Interviewer: An aspartate stands out on one helix of this target, with a nanobody loop gathered around it. The target is a ketopantoate reductase C-terminal domain-containing protein from Sphingomonas, possibly just one domain of it.

Its sequence is: MQQDGMLKARAELCERIDGLRAAIANGPIAGLCDKASDVRHLAQRYQLRPVADLAWKLEGRLARGERGPSVIDMLSLMREASENGRAAPHAASPSVAAASARVM

The starting nanobody is: QVQLVESGGGLVQAGGSLTLSCVASGRTLSSYTVGWFRQAPGKEREFVAAIRRGGGSTNYADSVKGRFTISRDDAKNTVYLQMNSLKPEETAVYYCAATPISLSSFYEELFQYWGQGTQVTVSS

Backbone model:
């Protein structure tokens, strides 16, 4: 049951990310930010922290009107992490130095 | 999962050369875009160079173009950064990082895996 919910959540995340990608060129900023926020909340619910972290950073870039290559790269990474993200958020947290190096 | 270990750092005189190595374990680096970043004391970490997955193209920060060369040796699962004509302001901890996608921009948040870093000190 929990495994079925996680598989469904990953599929839904990929579907929402694909929809956000399709909307990037012409979607209104508020709609893009809402879609990114939905991805973040769903990822948080299922403890897919790498996806949630990327979605949060993406919201910030979209709110500033960014739609260029960096946004597209973030969406690609979010999709990869949603489909294949195996690192547990807590176990994947690096030392303080490595955490500083990632710049939140 | 991939684990990255940097080596080759040390003390060098200005104008000198060093070669850094990034050895991976767990998975082959040929499937990853690999980048080098550096962080000087009190500064934000900055992009230095990257080599895209699959024998892909390279990119360099403007400040190192012509002096630094990134390369990969897939047989050794290793990426190298050759640093020539080093300047004192290039004193920093150098980090190797990897991401499973091909990138057109090289922001640090796009890299999923990071080494612990190797110190490079360039004396005047």
């Amino acid at each position: 049951m929990q495994q079925d919910g996680m598989l469904k959540a990953r599929a839904e995340l990929c579907e929402r990310i694909d929809g956000l990608r399709a909307a990037i060129a012409n979607g209104p900023i508020a709609g893009l930010c809402d879609k990114a926020s939905d991805v973040r909340h769903l990822a948080q619910r299922y403890q897919l922290r790498p996806v949630a972290d990327l979605a949060w950073k993406l919201e910030g870039r979209l709110a500033r009107g960014e739609r260029g290559p960096s946004v597209i790269d973030m969406l690609s990474l979010m999709r990869e992490a949603s489909e294949n993200g195996r690192a547990a958020p807590h176990a994947a947290s690096p030392s303080v130095a490595a955490a500083s190096a990632r710049v939140m | 999962q991939v684990q990255l270990v940097e080596s080759g750092g040390g003390l060098v005189q200005a104008g000198g050369s060093l070669t850094l190595s990034c050895v991976a374990s767990g998975r082959t680096l040929s499937s990853y875009t690999v980048g080098w970043f550096r962080q000087a004391p009190g500064k934000e970490r900055e992009f230095v160079a990257a080599i895209r997955r699959g024998g892909g193209s390279t990119n360099y920060a403007d400040s190192v173009k012509g002096r630094f060369t990134i390369s990969r040796d897939d047989a050794k699962n290793t990426v190298y950064l050759q640093m020539n004509s080093l300047k004192p302001e290039e004193t920093a901890v150098y980090y190797c990082a990897a991401t499973p996608i091909s990138l057109s921009s090289f922001y640090e948040e796009l890299f999923q895996y990071w080494g612990q870093g190797t110190q490079v000190t360039v004396s005047s």

How do they meet?

Designer: Every structure and effect here is a prediction, with no binding measurement behind it. Numbering each chain sequentially, that aspartate is the target's Asp73, hydrogen bonded to the binder's Ser104 and Ser105. The starting contacts all come from CDR3, the nanobody's third variable loop, where every mutation we discuss lies.

Interviewer: With E109S, would the binder hold the target more firmly?

Designer: No, less firmly, the prediction says. The binder's Glu109 lies against the target's Lys57 and forms a salt bridge with Arg61. Serine is short and neutral, and the variant has no reliable pose, probably because that charge pairing is lost. The starting sequence remains the working design.

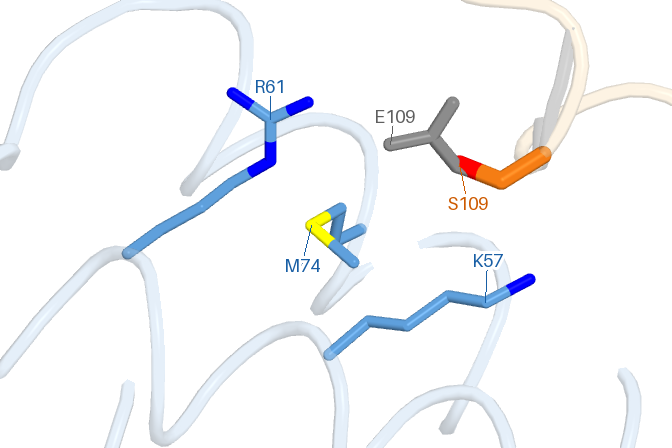
E109S laid onto the earlier pose near Lys57, Arg61 and Met74, with the old side chain gray, the new one orange and target residues blue. Here and below, any dashes link polar atoms that lie close in one sampled model; the text goes by what most predictions agree on, which may be fewer bonds.

Interviewer: Is I101F likely to hurt the interaction?

Designer: Yes, it likely does. The binder's Ile101 rests on the target helix at Asp73, Ser76 and Leu77. With phenylalanine, no convincing complex emerges. The ring may be too large for a spot that suits a compact, branched side chain.

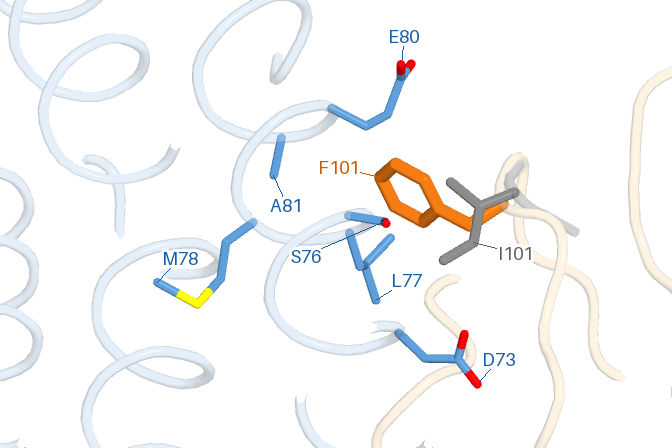
I101F placed on the earlier pose, beside the target's Asp73, Ser76 and Leu77.

Interviewer: Would you expect I101R to give a stronger or weaker binder?

Designer: Weaker, by prediction, again without a trustworthy pose. Arginine might seem a natural partner for the target's Asp73, but it is long, flexible and charged, and presumably cannot replace isoleucine's hydrophobic fit against Leu77. Ile101 stays.

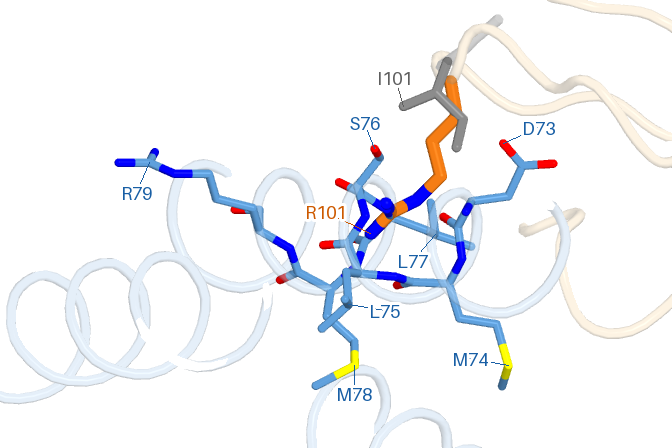
I101R overlaid on the earlier pose, with the target's Asp73, Ser76 and Leu77.

Interviewer: After S105Y, does the binder attach better?

Designer: No, it is predicted to attach less well. The binder's Ser105 touches the target's Ser70 and hydrogen bonds to Asp73 through both backbone and side chain. Tyrosine carries its hydroxyl much farther out, probably too far to do the same job, and the binding pose becomes uncertain.

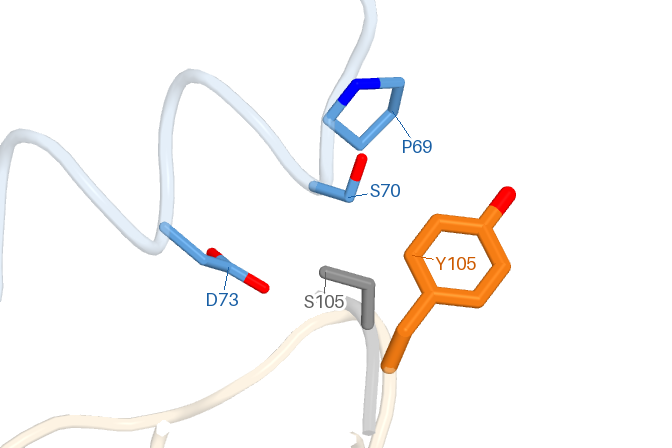
S105Y beside the target's Pro69, Ser70 and Asp73.

Interviewer: Is L103V better, worse or the same as the working design?

Designer: About the same in predicted binding. The binder's Leu103 leans on the target's Asp73, and valine does too, with a shift in pose. The smaller side chain seems sufficient but brings no gain, so leucine stays.

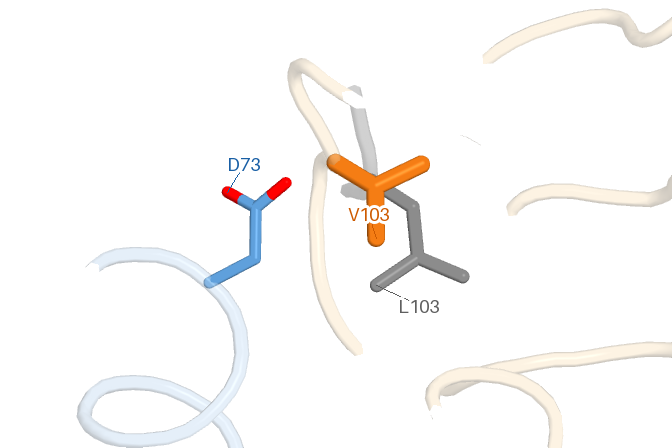
L103V next to the target's Asp73.

Interviewer: Would Q112E make the binder hold on more firmly?

Designer: No, the computed hold is weaker. The binder's Gln112 sits against the target's Leu77, and with glutamate the complex cannot be placed with confidence. The shape hardly changes, so I suspect the cost of putting a negative charge against a hydrophobic surface.

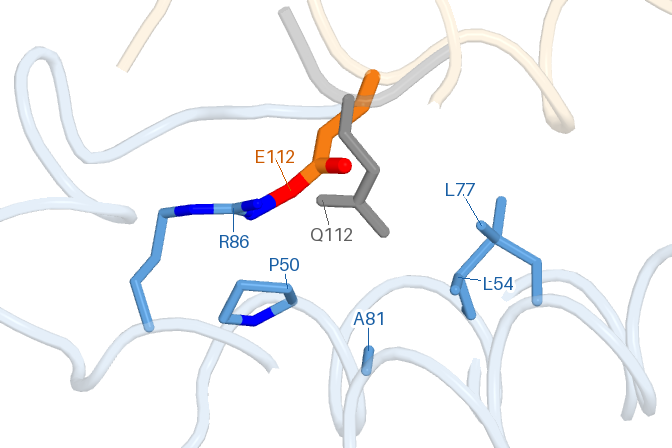
Q112E among the target's Pro50, Leu54, Leu77, Ala81 and Arg86.

Interviewer: Is S104H likely to harm the interaction?

Designer: No, it is predicted to help. Like serine, the binder's His104 hydrogen bonds to the target's Asp73 through backbone and side chain. As the pose adjusts, it also packs against Asp73 and Pro69. The ring plausibly adds contact surface while preserving the polar attachment. S104H enters the working design.

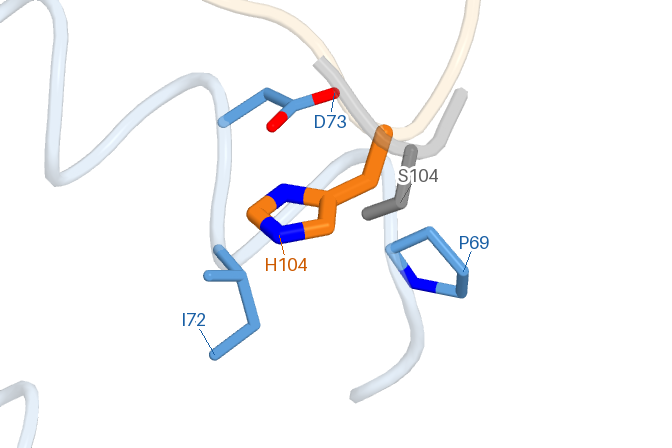
S104H with the target's Pro69, Ile72 and Asp73.

Interviewer: Does E109D then make a stronger or weaker binder?

Designer: Neither, the prediction is comparable. The shorter aspartate loses glutamate's contact with the target's Lys57 but keeps the salt bridge to Arg61 in a shifted pose. Set beside the serine result, that suggests charge matters more here than length. Glu109 is retained.

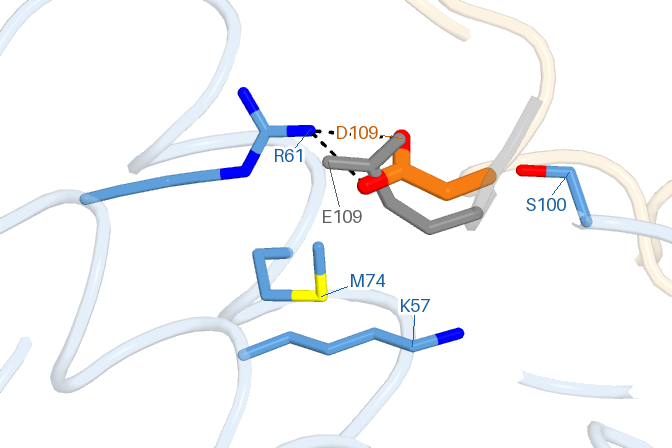
E109D near the target's Lys57, Arg61 and Met74.

Interviewer: Does the binder attach better after L103F?

Designer: No, far less well in the prediction. Leucine's contact with the target's Asp73 gives way to no dependable pose at all. Since valine is tolerated, I infer that this position accepts a smaller aliphatic group more readily than a bulky ring.

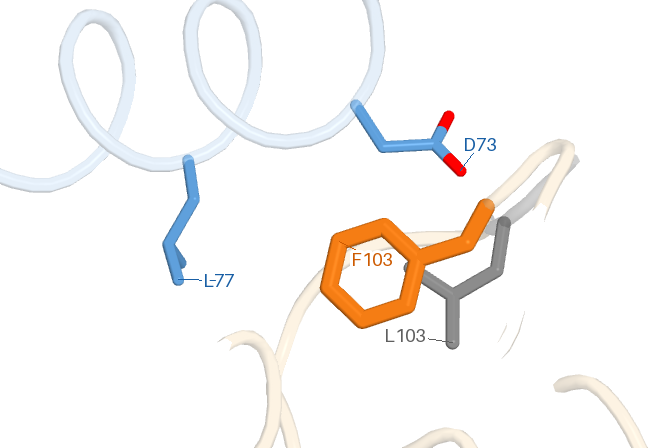
L103F beside the target's Asp73 and Leu77.

Interviewer: How does E108G compare with the working design: better, worse or the same?

Designer: The same, as far as the computation can tell. The binder's Glu108 touches Val103 near the end of the target chain, while glycine makes no consistent contact. That touch appears dispensable, but removing it gains nothing, so Glu108 stays.

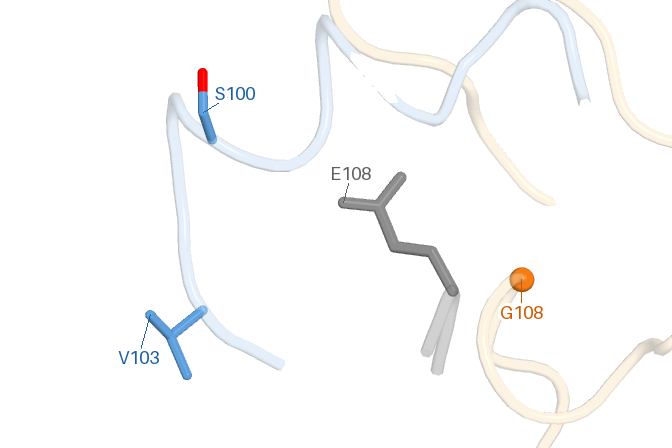
E108G with the target's Ser100 and Val103.

Interviewer: Would the hold be firmer with I101L?

Designer: No, it is predicted to be much weaker. In the working design, the binder's Ile101 lies on the target's Ser76 and Leu77, and leucine yields no credible pose. The two are isomers, so size cannot explain it. Isoleucine's branch close to the backbone may matter for the fit or the loop's shape, though the contacts do not settle that.

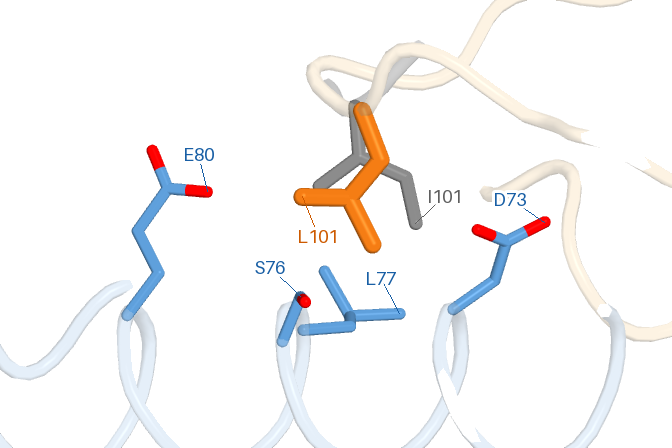
I101L near the target's Asp73, Ser76, Leu77 and Glu80.

Interviewer: Is S105T likely to hurt?

Designer: No, the prediction says it helps. The binder's Ser105 now touches the target's Pro69 and Ser70, and threonine preserves those contacts along with the backbone and side-chain hydrogen bonds to Asp73. The pose shifts and a hydrogen bond to Ser70's backbone disappears, so the contacts alone do not explain the gain. The added methyl may improve the fit or steady the loop. S105T is carried forward.

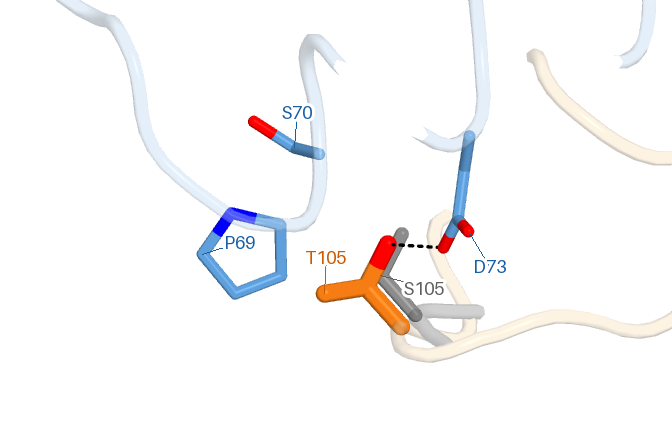
S105T against the target's Pro69, Ser70 and Asp73.

Interviewer: From there, is T105I a stronger or weaker binder?

Designer: Weaker, as modelled. In a shifted pose, isoleucine still touches the target's Pro69 and Ser70 and keeps the backbone hydrogen bond to Asp73. It branches like threonine but has no hydroxyl, so the side-chain bond to Asp73 is gone, which likely accounts for the decline. Thr105 stays.

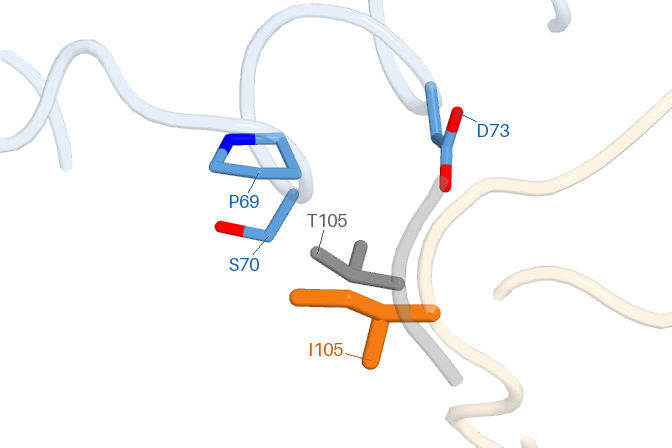
T105I by the target's Pro69, Ser70 and Asp73.

Interviewer: Does Y107W make the binder attach better?

Designer: No, predicted attachment is poorer. The binder's Tyr107 rests on the target's Ser70, and tryptophan reaches Arg61 as well. The pose moves, and the binder's Gln112 picks up the target's Ala87. Those added contacts do not explain the result, but they show that touching more need not mean fitting better. Tyrosine is kept.

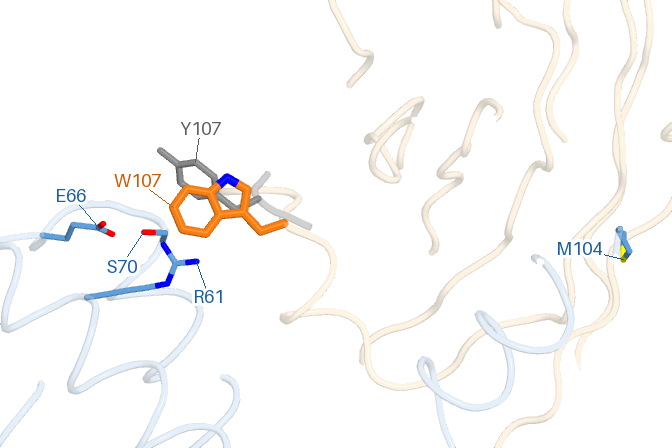
Y107W with the target's Arg61, Glu66, Ser70 and Met104.

Interviewer: Is T105P better, worse or the same for binding?

Designer: Far worse by prediction, with no reliable pose. Proline has neither the backbone NH nor the hydroxyl that the binder's Thr105 offers the target's Asp73, and it constrains the loop. Losing both features could explain why it fares worse than isoleucine.

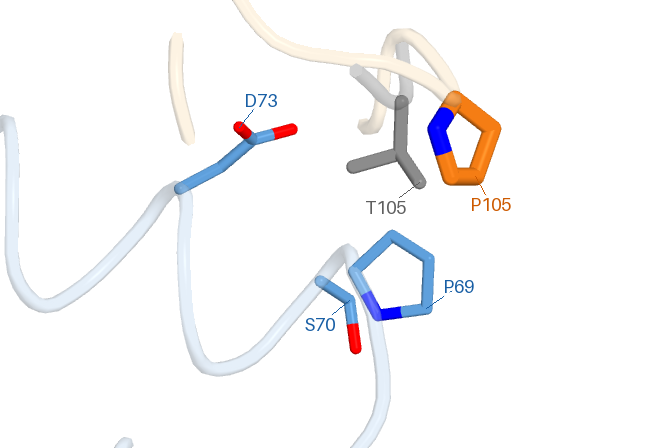
T105P superimposed on the earlier pose, near the target's Pro69, Ser70 and Asp73.

Interviewer: Would I101W hold the target more firmly?

Designer: No, much less firmly in the model. The binder's Ile101 by now contacts the target's Ser76, Leu77 and Glu80, whereas tryptophan leaves the pose unresolved. Its bulk may be a problem, but with phenylalanine, arginine and even leucine also losing ground, the position seems to need isoleucine's particular shape.

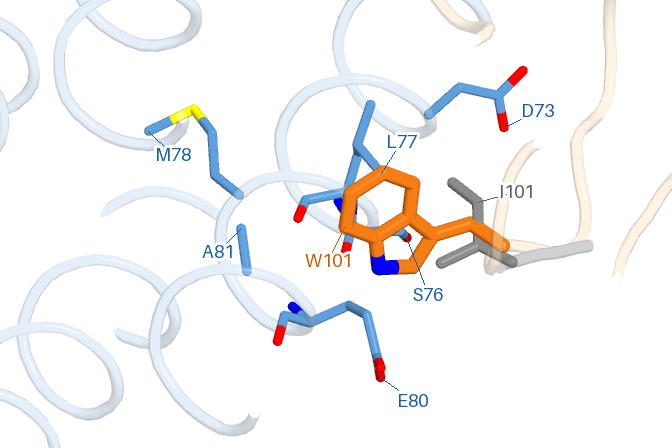
I101W set on the earlier pose, beside the target's Ser76, Leu77 and Glu80.

Interviewer: Is Q112F likely to damage the interaction?

Designer: No, it is expected to help. Where glutamine touches only the target's Leu77, phenylalanine also reaches Pro50, Leu54, Ala81 and Arg86. This largely hydrophobic patch plausibly suits a nonpolar ring, which fits the poor showing of glutamate too. The pose shifts, bringing the binder's Pro100 against the target's Arg86 and the binder's Glu109 against the target's Met74. The binder's Tyr113 also gains a hydrogen bond to that arginine. Q112F joins the working design.

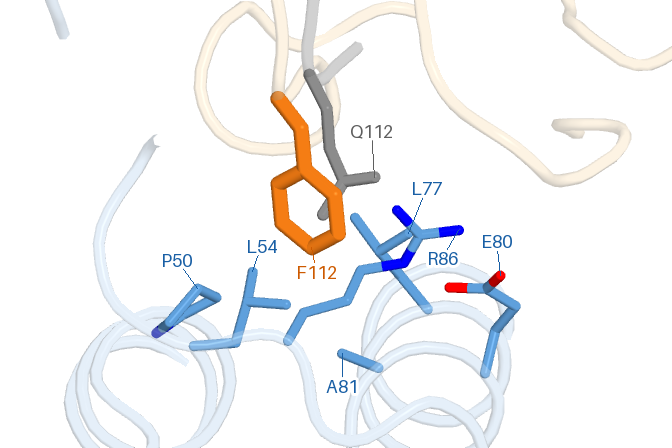
Q112F amid the target's Pro50, Leu54, Leu77, Ala81 and Arg86.

Interviewer: Would you call Y113W a stronger or weaker binder?

Designer: Stronger, the prediction says. Tyrosine's hydrogen bond to Arg86, on a target loop, is replaced by tryptophan packing against the same residue, while the binder's Pro100 loses touch with it. A broad aromatic face can sit well against arginine, which may outweigh those losses. This step is kept.

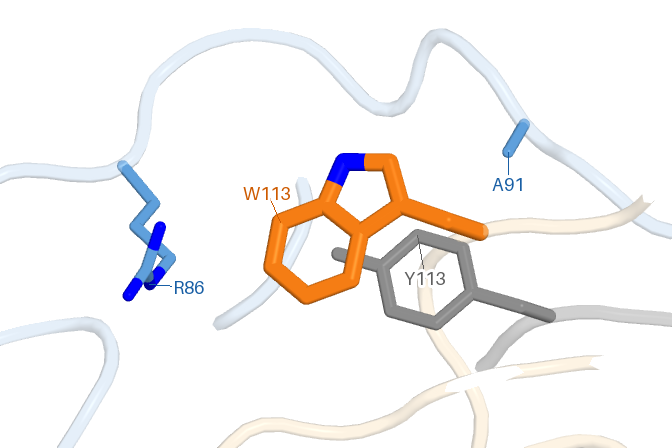
Y113W near the target's Arg86 and Ala91.

Interviewer: Which design comes out best overall?

Designer: The one carrying S104H+S105T+Q112F+Y113W. Its predicted binding is far better than the starting design's, and its interface is modelled with confidence.

Its sequence is: QVQLVESGGGLVQAGGSLTLSCVASGRTLSSYTVGWFRQAPGKEREFVAAIRRGGGSTNYADSVKGRFTISRDDAKNTVYLQMNSLKPEETAVYYCAATPISLHTFYEELFFWWGQGTQVTVSS

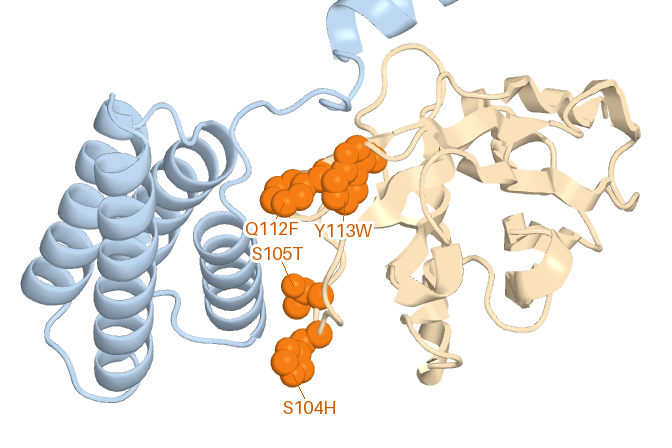
The whole final complex, with the target pale blue, the binder pale orange and the side chains that differ from the start shown as orange spheres.

Interviewer: So what does this target want from a binder?

Designer: The predictions favor hydrogen bonds to the target's Asp73, flanked by well-fitted packing. Binder positions 104 and 105 supply those bonds through backbone and side chain, with histidine preferred at 104 and a small hydroxyl-bearing residue, best of all threonine, at 105. An acidic residue at binder position 109 pairs with the target's Arg61, and either glutamate or aspartate serves.

For packing, they favor isoleucine at binder position 101 against the target's Leu77, phenylalanine at 112 on the patch around the target's Pro50, Leu54, Leu77 and Ala81, and tryptophan at 113 against the target's Arg86. The binder's Pro100 and Leu110 also cover that central leucine, and its framework residues Arg45 and Tyr95 touch the target's Ser93 and Pro94, though no step tests those four positions. Binder position 103 accepts leucine or valine, and 108 can lose its side chain.

On the binder, the predictions argue against replacing Ile101, putting bulky rings at 103 or 105, removing the hydroxyl or backbone NH at 105, enlarging Tyr107 to tryptophan, neutralizing 109, or placing a negative charge at 112.